Scientist: The target is an acetyltransferase from Betaproteobacteria: MFDIGIFFKIKNRLSTFFQFLVYPIFFKSFGVGSRILRSKRVCGSTRIEVGSNTFINNGGWIEVIEGYVDSPLLSIGNRVYIGNDSHIIAIDSVVIEDSVIIADRVHIADYSHRYDDVKTPIIDQPLSLKGAVRVGSGTWIGEGVVIIGAKVGKNCVIGAMSLVNKDIPDYSVAVGVPAKVVRYWCKETGLWVQC

The starting design is an 86-residue minibinder: MRELFRDIARLVREIGRRTGNEEQARKLVRFFRRLAESDDPKAQAVLRGAHAIFFGGDAFDDEFFAELAEFRASPEFQEILDELKR

Structure prediction before any mutation:
């Protein structure tokens, strides 16, 4: 008796086959135990590192765009979770460190459009590097967060729907548009302290 | 093992030609050639399973995927990757 569940099992096994054998050949690196579910777009894989035991959920857009720097890199570490419909796009350097949780619908990029030339439509202006992006180990990036050209420290919490366009120190909770630190970890009290 | 490789190589080359991905196809052919040349039973099992998958055989069982996982984590797989990436 044919059941639609058999179709999905076959799809999953084909995906496993390709990710175990083929992805390591074409990505810069692709560690054991990692999975990328059905993606919207994956481009520039020879510039993309994915560590071990990392999971990228459905609808993702993971890309390195060539032509802006000599050796662009998108690095995703070990034990990273990336939720549905999230985007990580690099023209120079985007690094997601180990044990990071990225929720759904997050956008992370090291660039934006240039708009300096008021006589030219923005669509006709080139991309502008805004700065290297790093998301420090152990950090939780909430749903709908946008990170542009900024470094988020380790063990941070970035509240849902925030815009991060400036660096966030280690062990901080930041929220808002633009994001501001609202709590930090105080070693002396062993508590998160409100700013 | 040679016949299985030849079948796979023919298919991979044709797909590469039709999709404009000939360099990628050559890299995959080299990968499968290395499996066919290997004395490791796990590499041979992976080549047989890949052939069955591409050509309509029965390869979707737990034993094959266990062998695939072991081979993926093996030193020989890493040697082949290093060779393919120069």

Where do they meet?

Colleague: Binder helices 2 to 5 and a loop cover a largely hydrophobic helical stretch of the target, R13 to F26, and the loop after it, F27 to V32. Every structure and binding outcome here is a computational prediction, not a measurement.

Scientist: What happens with F65V and R72M, in binder helix 4?

Colleague: F65 touches target R13, T16 and F17. R72 lies against target F20, P24 and V32 and hydrogen-bonds to the backbone of F20 and F30. Predicted affinity is far lower, with no reliable pose. Methionine cannot make those bonds, a possible cause.

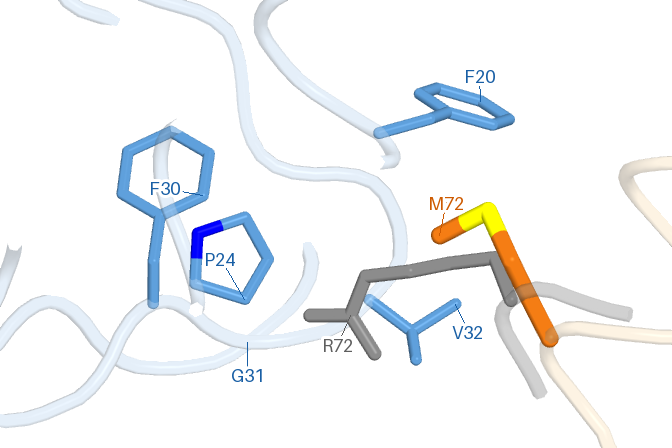
R72M overlaid on the parent's pose, with the old side chain gray, the new one orange, and target F20, P24, F30 and V32 blue. These views use one predicted model apiece and draw its polar contacts as dashes; only those that persist from model to model count as bonds in the text.

Scientist: And F65V paired with L68I?

Colleague: L68, also in helix 4, contacts target F17, F20 and L21. Predicted affinity is about the same, so the parent sequence stays. I68 keeps those partners, while V65 reaches only target R13. That tolerance casts suspicion on R72M in the previous variant.

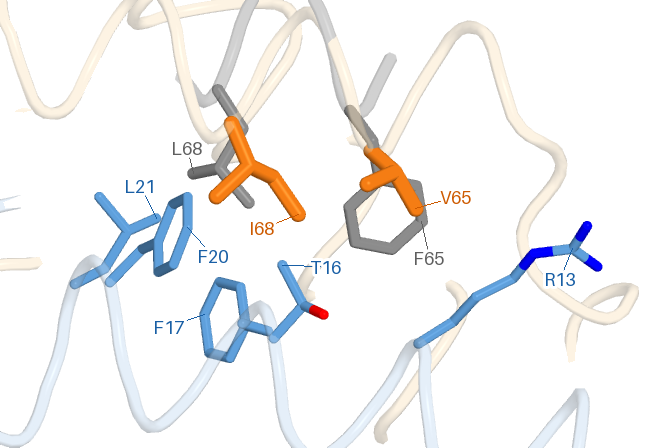
L68I and F65V beside target R13, T16, F17, F20 and L21.

Scientist: What about L81F, in helix 5?

Colleague: L81 rests on target P24 and I25. The variant is predicted to bind far worse and cannot be placed confidently. The ring may be too bulky here.

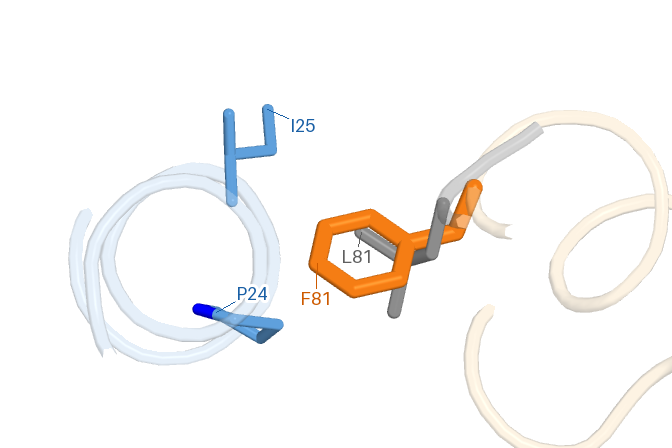
L81F overlaid on the parent's pose, near target P24 and I25.

Scientist: How do A50Q and F60Y fare together?

Colleague: A50, in helix 3, touches target F17. The binder's loop residue F60 contacts target I10, R13 and L14, with a backbone hydrogen bond to R13. This variant is much less likely to bind, by the model, and its pose is uncertain. Glutamine might crowd target F17, but either substitution could be responsible.

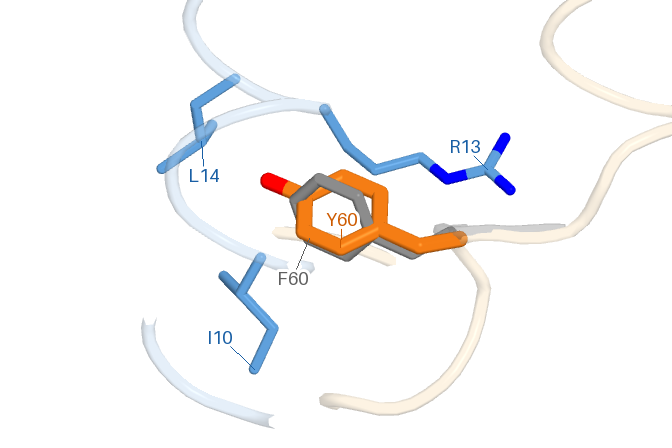
F60Y with target I10, R13 and L14.

Scientist: What about R72L with L84Y?

Colleague: R72 bonds to the target backbone at F20 and F30, and L84, in helix 5, touches target I25. The pair is expected to reduce affinity greatly, and no dependable pose emerges. Losing arginine's hydrogen bonds is again a plausible cause, though tyrosine's bulk may contribute.

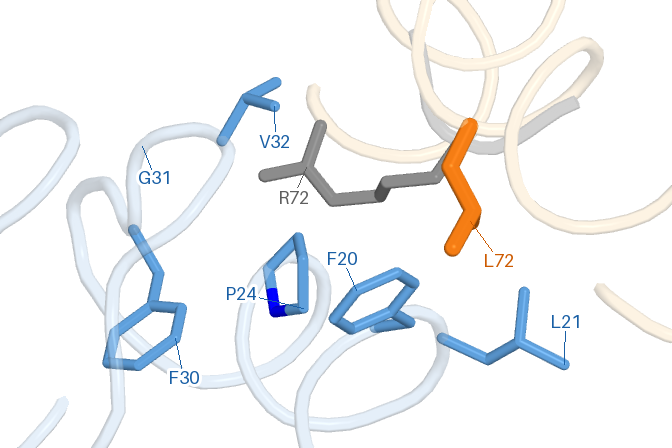
R72L overlaid on the parent's pose, near target F20, P24, F30 and V32.

Scientist: And F64N, in helix 4?

Colleague: F64 sits against target F17. The substitution is predicted to diminish binding. N64 has no lasting target contact, although binder I53 gains target L14 and binder F71 gains target L21. A small polar amide probably cannot replace the packing between rings.

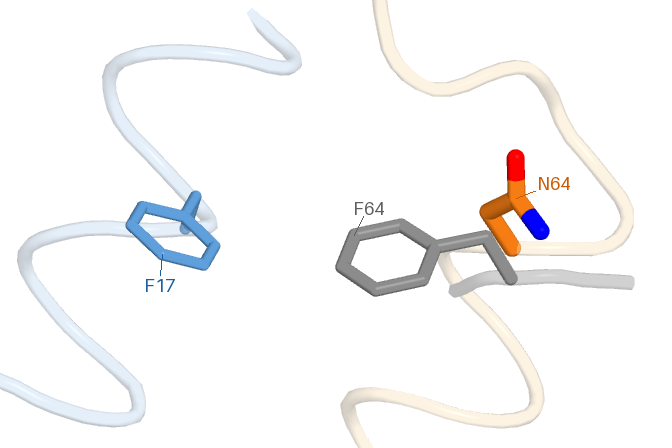
F64N beside target F17.

Scientist: What does F77Y do, in helix 5?

Colleague: F77 contacts target L21 and P24. The substitution is expected to enhance affinity, and this variant becomes the parent sequence. Y77 keeps both contacts and hydrogen-bonds to the backbone of target L21, so its hydroxyl likely adds a polar anchor to the ring's packing. Binder I53 and F71 gain target L14 and L21, respectively. Binder F54 loses target F17, binder R72 loses target P24, and binder D62 loses its salt bridge to target R13.

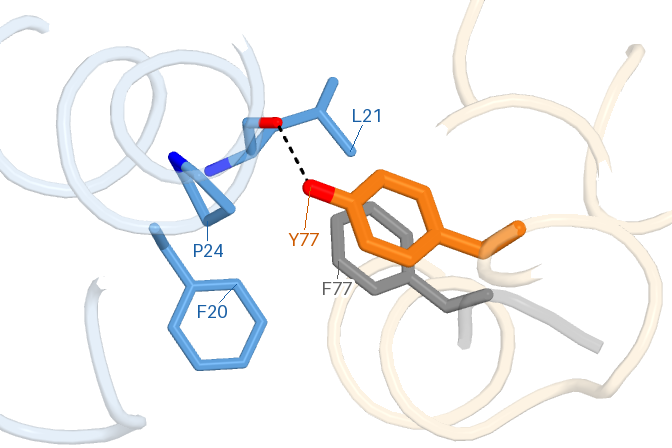
F77Y with target F20, L21 and P24.

Scientist: What does L81F do in this new parent sequence?

Colleague: L81 still touches target P24 and I25. Predicted affinity is again far lower. F81 keeps both partners, but elsewhere binder F64 loses target F17, while binder F32 and F54 gain target F17 and F18, respectively. The larger ring may shift how the binder sits.

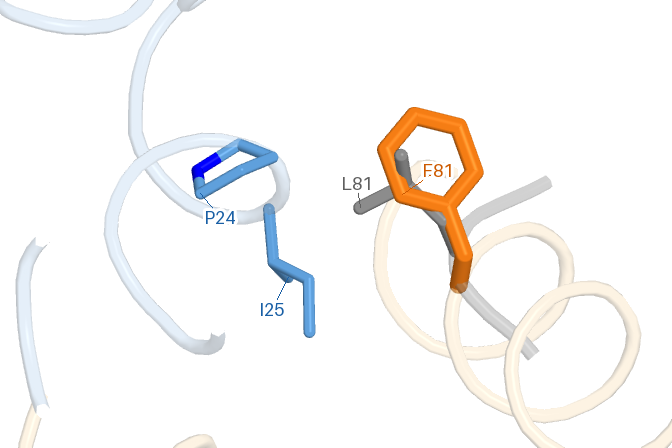
L81F beside target P24 and I25.

Scientist: And Y77P?

Colleague: Y77 contacts target L21 and P24 and bonds to the L21 backbone. The variant is predicted to bind far worse, with no trustworthy pose. Proline removes both ring and hydroxyl and may distort helix 5.

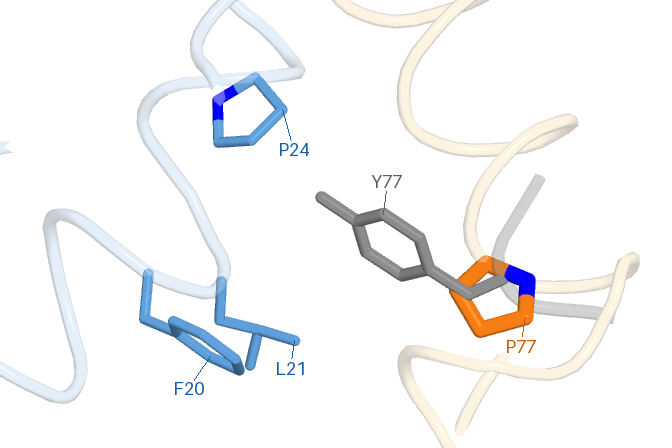
Y77P overlaid on the parent's pose, near target F20, L21 and P24.

Scientist: How about F60L with F64Q?

Colleague: F60 lies against target R13, with a backbone hydrogen bond, and F64 against target F17. The pair is expected to reduce affinity. L60 keeps only the hydrogen bond, and Q64 makes no stable contact. Binder F32 gains target F17, and binder R72 replaces F71 on target L21. The result echoes F64N, though losing either ring could matter.

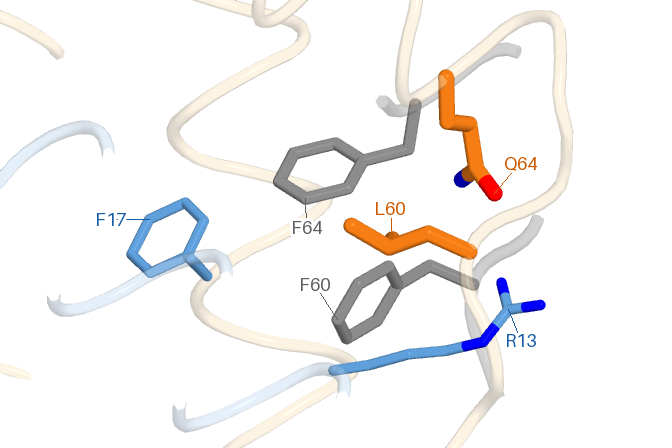
F60L and F64Q with target R13 and F17.

Scientist: What follows from F31K and F65Y?

Colleague: Binder F31, in helix 2, covers target L21 and I25, while F65 now touches only target R13. By the model, the variant is much less likely to bind, and its placement is unresolved. A charge facing hydrophobic residues is a plausible cause, but the tyrosine's effect cannot be separated.

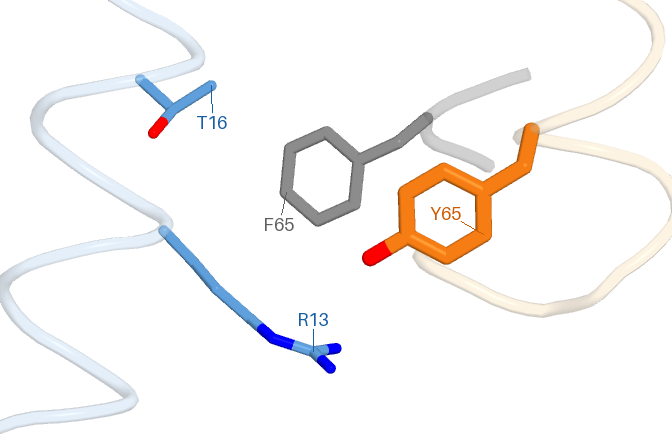
F65Y overlaid on the parent's pose, near target R13 and T16.

Scientist: And A50S with D62P?

Colleague: A50 touches target F17, and D62, in helix 4, now has no regular partner. Predicted affinity is essentially unchanged, so the parent sequence stays. S50 only grazes target F17 and L21, and P62 also lacks a lasting contact. Serine is probably small enough to fit.

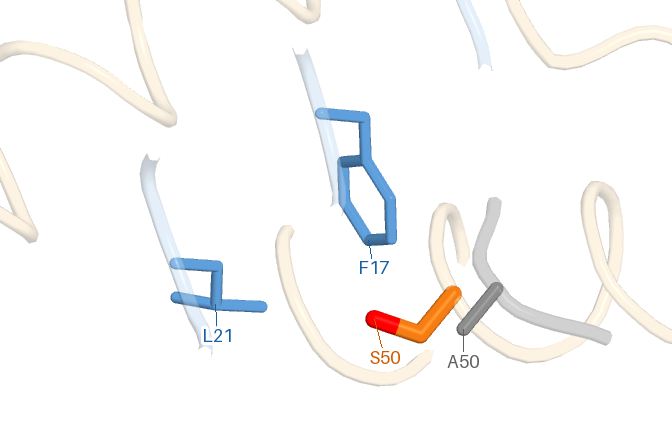
A50S near target F17 and L21.

Scientist: What does L68F do?

Colleague: L68 sits among target F17, F20 and L21. The substitution is predicted to diminish binding. F68 keeps those partners, and binder F32 and F54 gain contacts. However, binder F31 loses target L21, binder F64 loses target F17, and binder F60 loses its hydrogen bond to target R13. The ring may displace its neighbours.

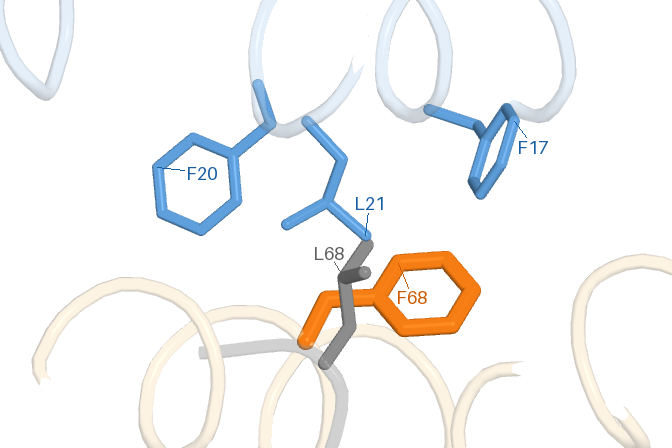
L68F among target F17, F20 and L21.

Scientist: What about K85S, in helix 5?

Colleague: K85 touches target I25 and hydrogen-bonds to the backbone of target P24, F27 and K28. Predicted affinity is lower. S85 holds no persistent contact, presumably because serine is too short to reach those carbonyls.

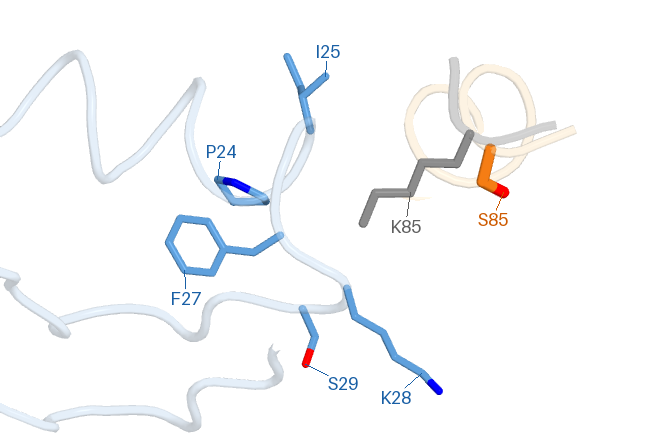
K85S with target P24, I25, F27 and K28.

Scientist: How do L28V and I53L fare?

Colleague: Binder L28, in helix 2, contacts target V22 and F26, and I53, in helix 3, contacts target L14 and F17. The pair is predicted to boost binding, and both enter the parent sequence. V28 touches target F18 and F26, while L53 keeps the same partners. Binder F31 gains target V22, binder F32 and V46 gain target F17, and binder K27 loses target I25. The reshaped side chains may let both helices settle more snugly, but neither can be credited alone.

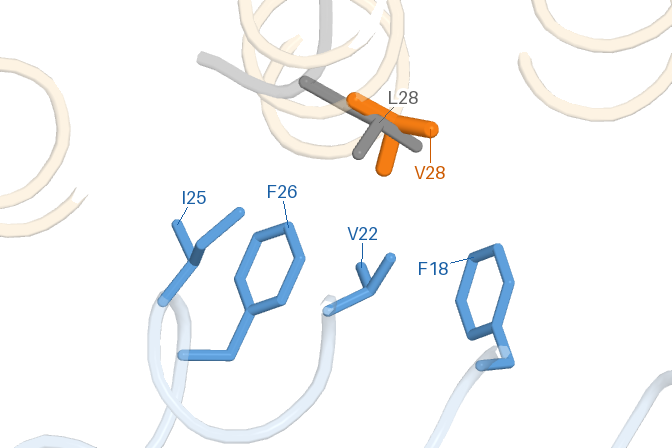
L28V with target F18, V22, I25 and F26.

Scientist: And A50E with L84Y?

Colleague: A50 touches target F17, and L84 touches target I25. The variant is predicted to bind far worse and has no convincing pose. Glutamate may be too large and charged beside target F17. Yet L84Y also appears in an earlier steep drop, so the cause is ambiguous.

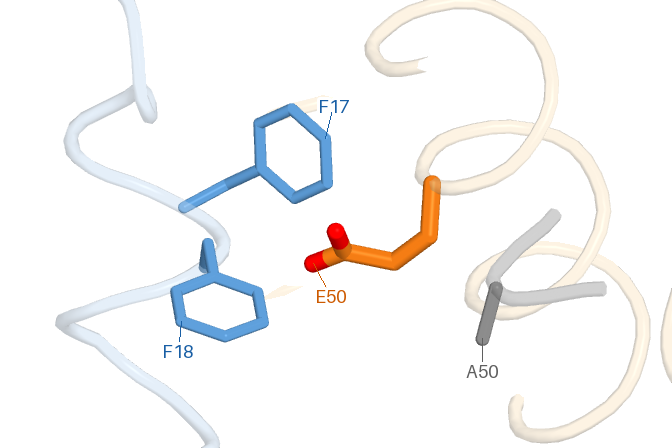
A50E near target F17 and F18.

Scientist: What does L53V do?

Colleague: L53 spans target L14 and F17. The substitution is expected to reduce affinity sharply. V53 retains only target L14. Leucine and isoleucine both reach target F17, so valine is probably too short.

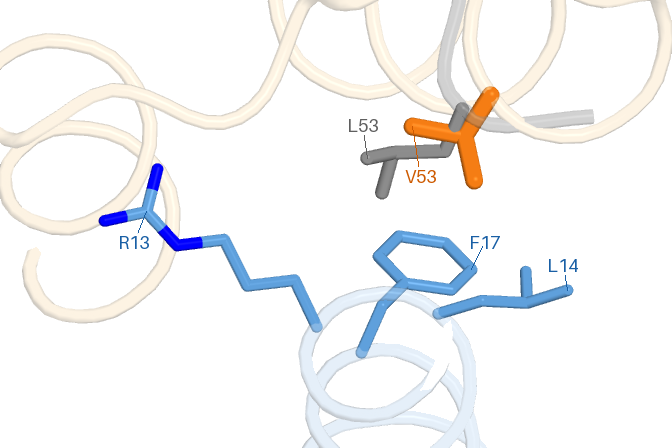
L53V beside target R13, L14 and F17.

Scientist: Which design comes out best overall?

Colleague: The one carrying L28V, I53L and F77Y, which has a confidently modelled interface and far higher predicted affinity than the start: MRELFRDIARLVREIGRRTGNEEQARKVVRFFRRLAESDDPKAQAVLRGAHALFFGGDAFDDEFFAELAEFRASPEYQEILDELKR

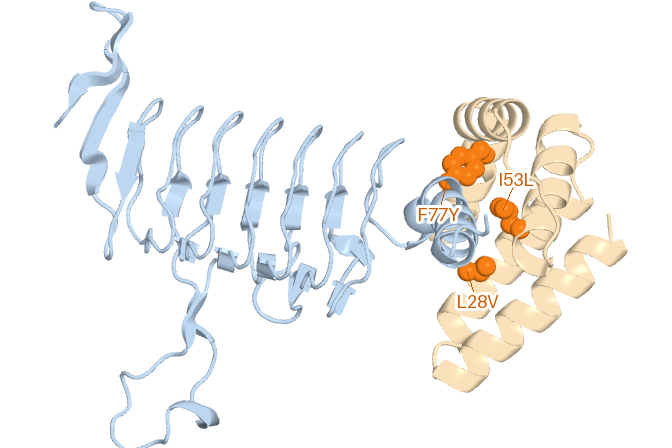
The whole final complex, with the target pale blue, the binder pale orange, and the side chains from L28V, I53L and F77Y as orange spheres.

Scientist: So what does this target want from a binder?

Colleague: The predictions favor a closely fitted hydrophobic surface around target F17, L21 and I25. On the binder, that means phenylalanine at 64, leucine or isoleucine at 68, leucine at 81, and valine at 28 paired with leucine at 53. They also favor side chains that hydrogen-bond to the target backbone: tyrosine at 77, lysine at 85 and probably arginine at 72. Paired substitutions suggest, less firmly, keeping binder F31, F60 and L84, and a small residue at 50.

They argue against phenylalanine at 68 or 81, shortening 53 or 85, a polar amide at 64, and proline at 77.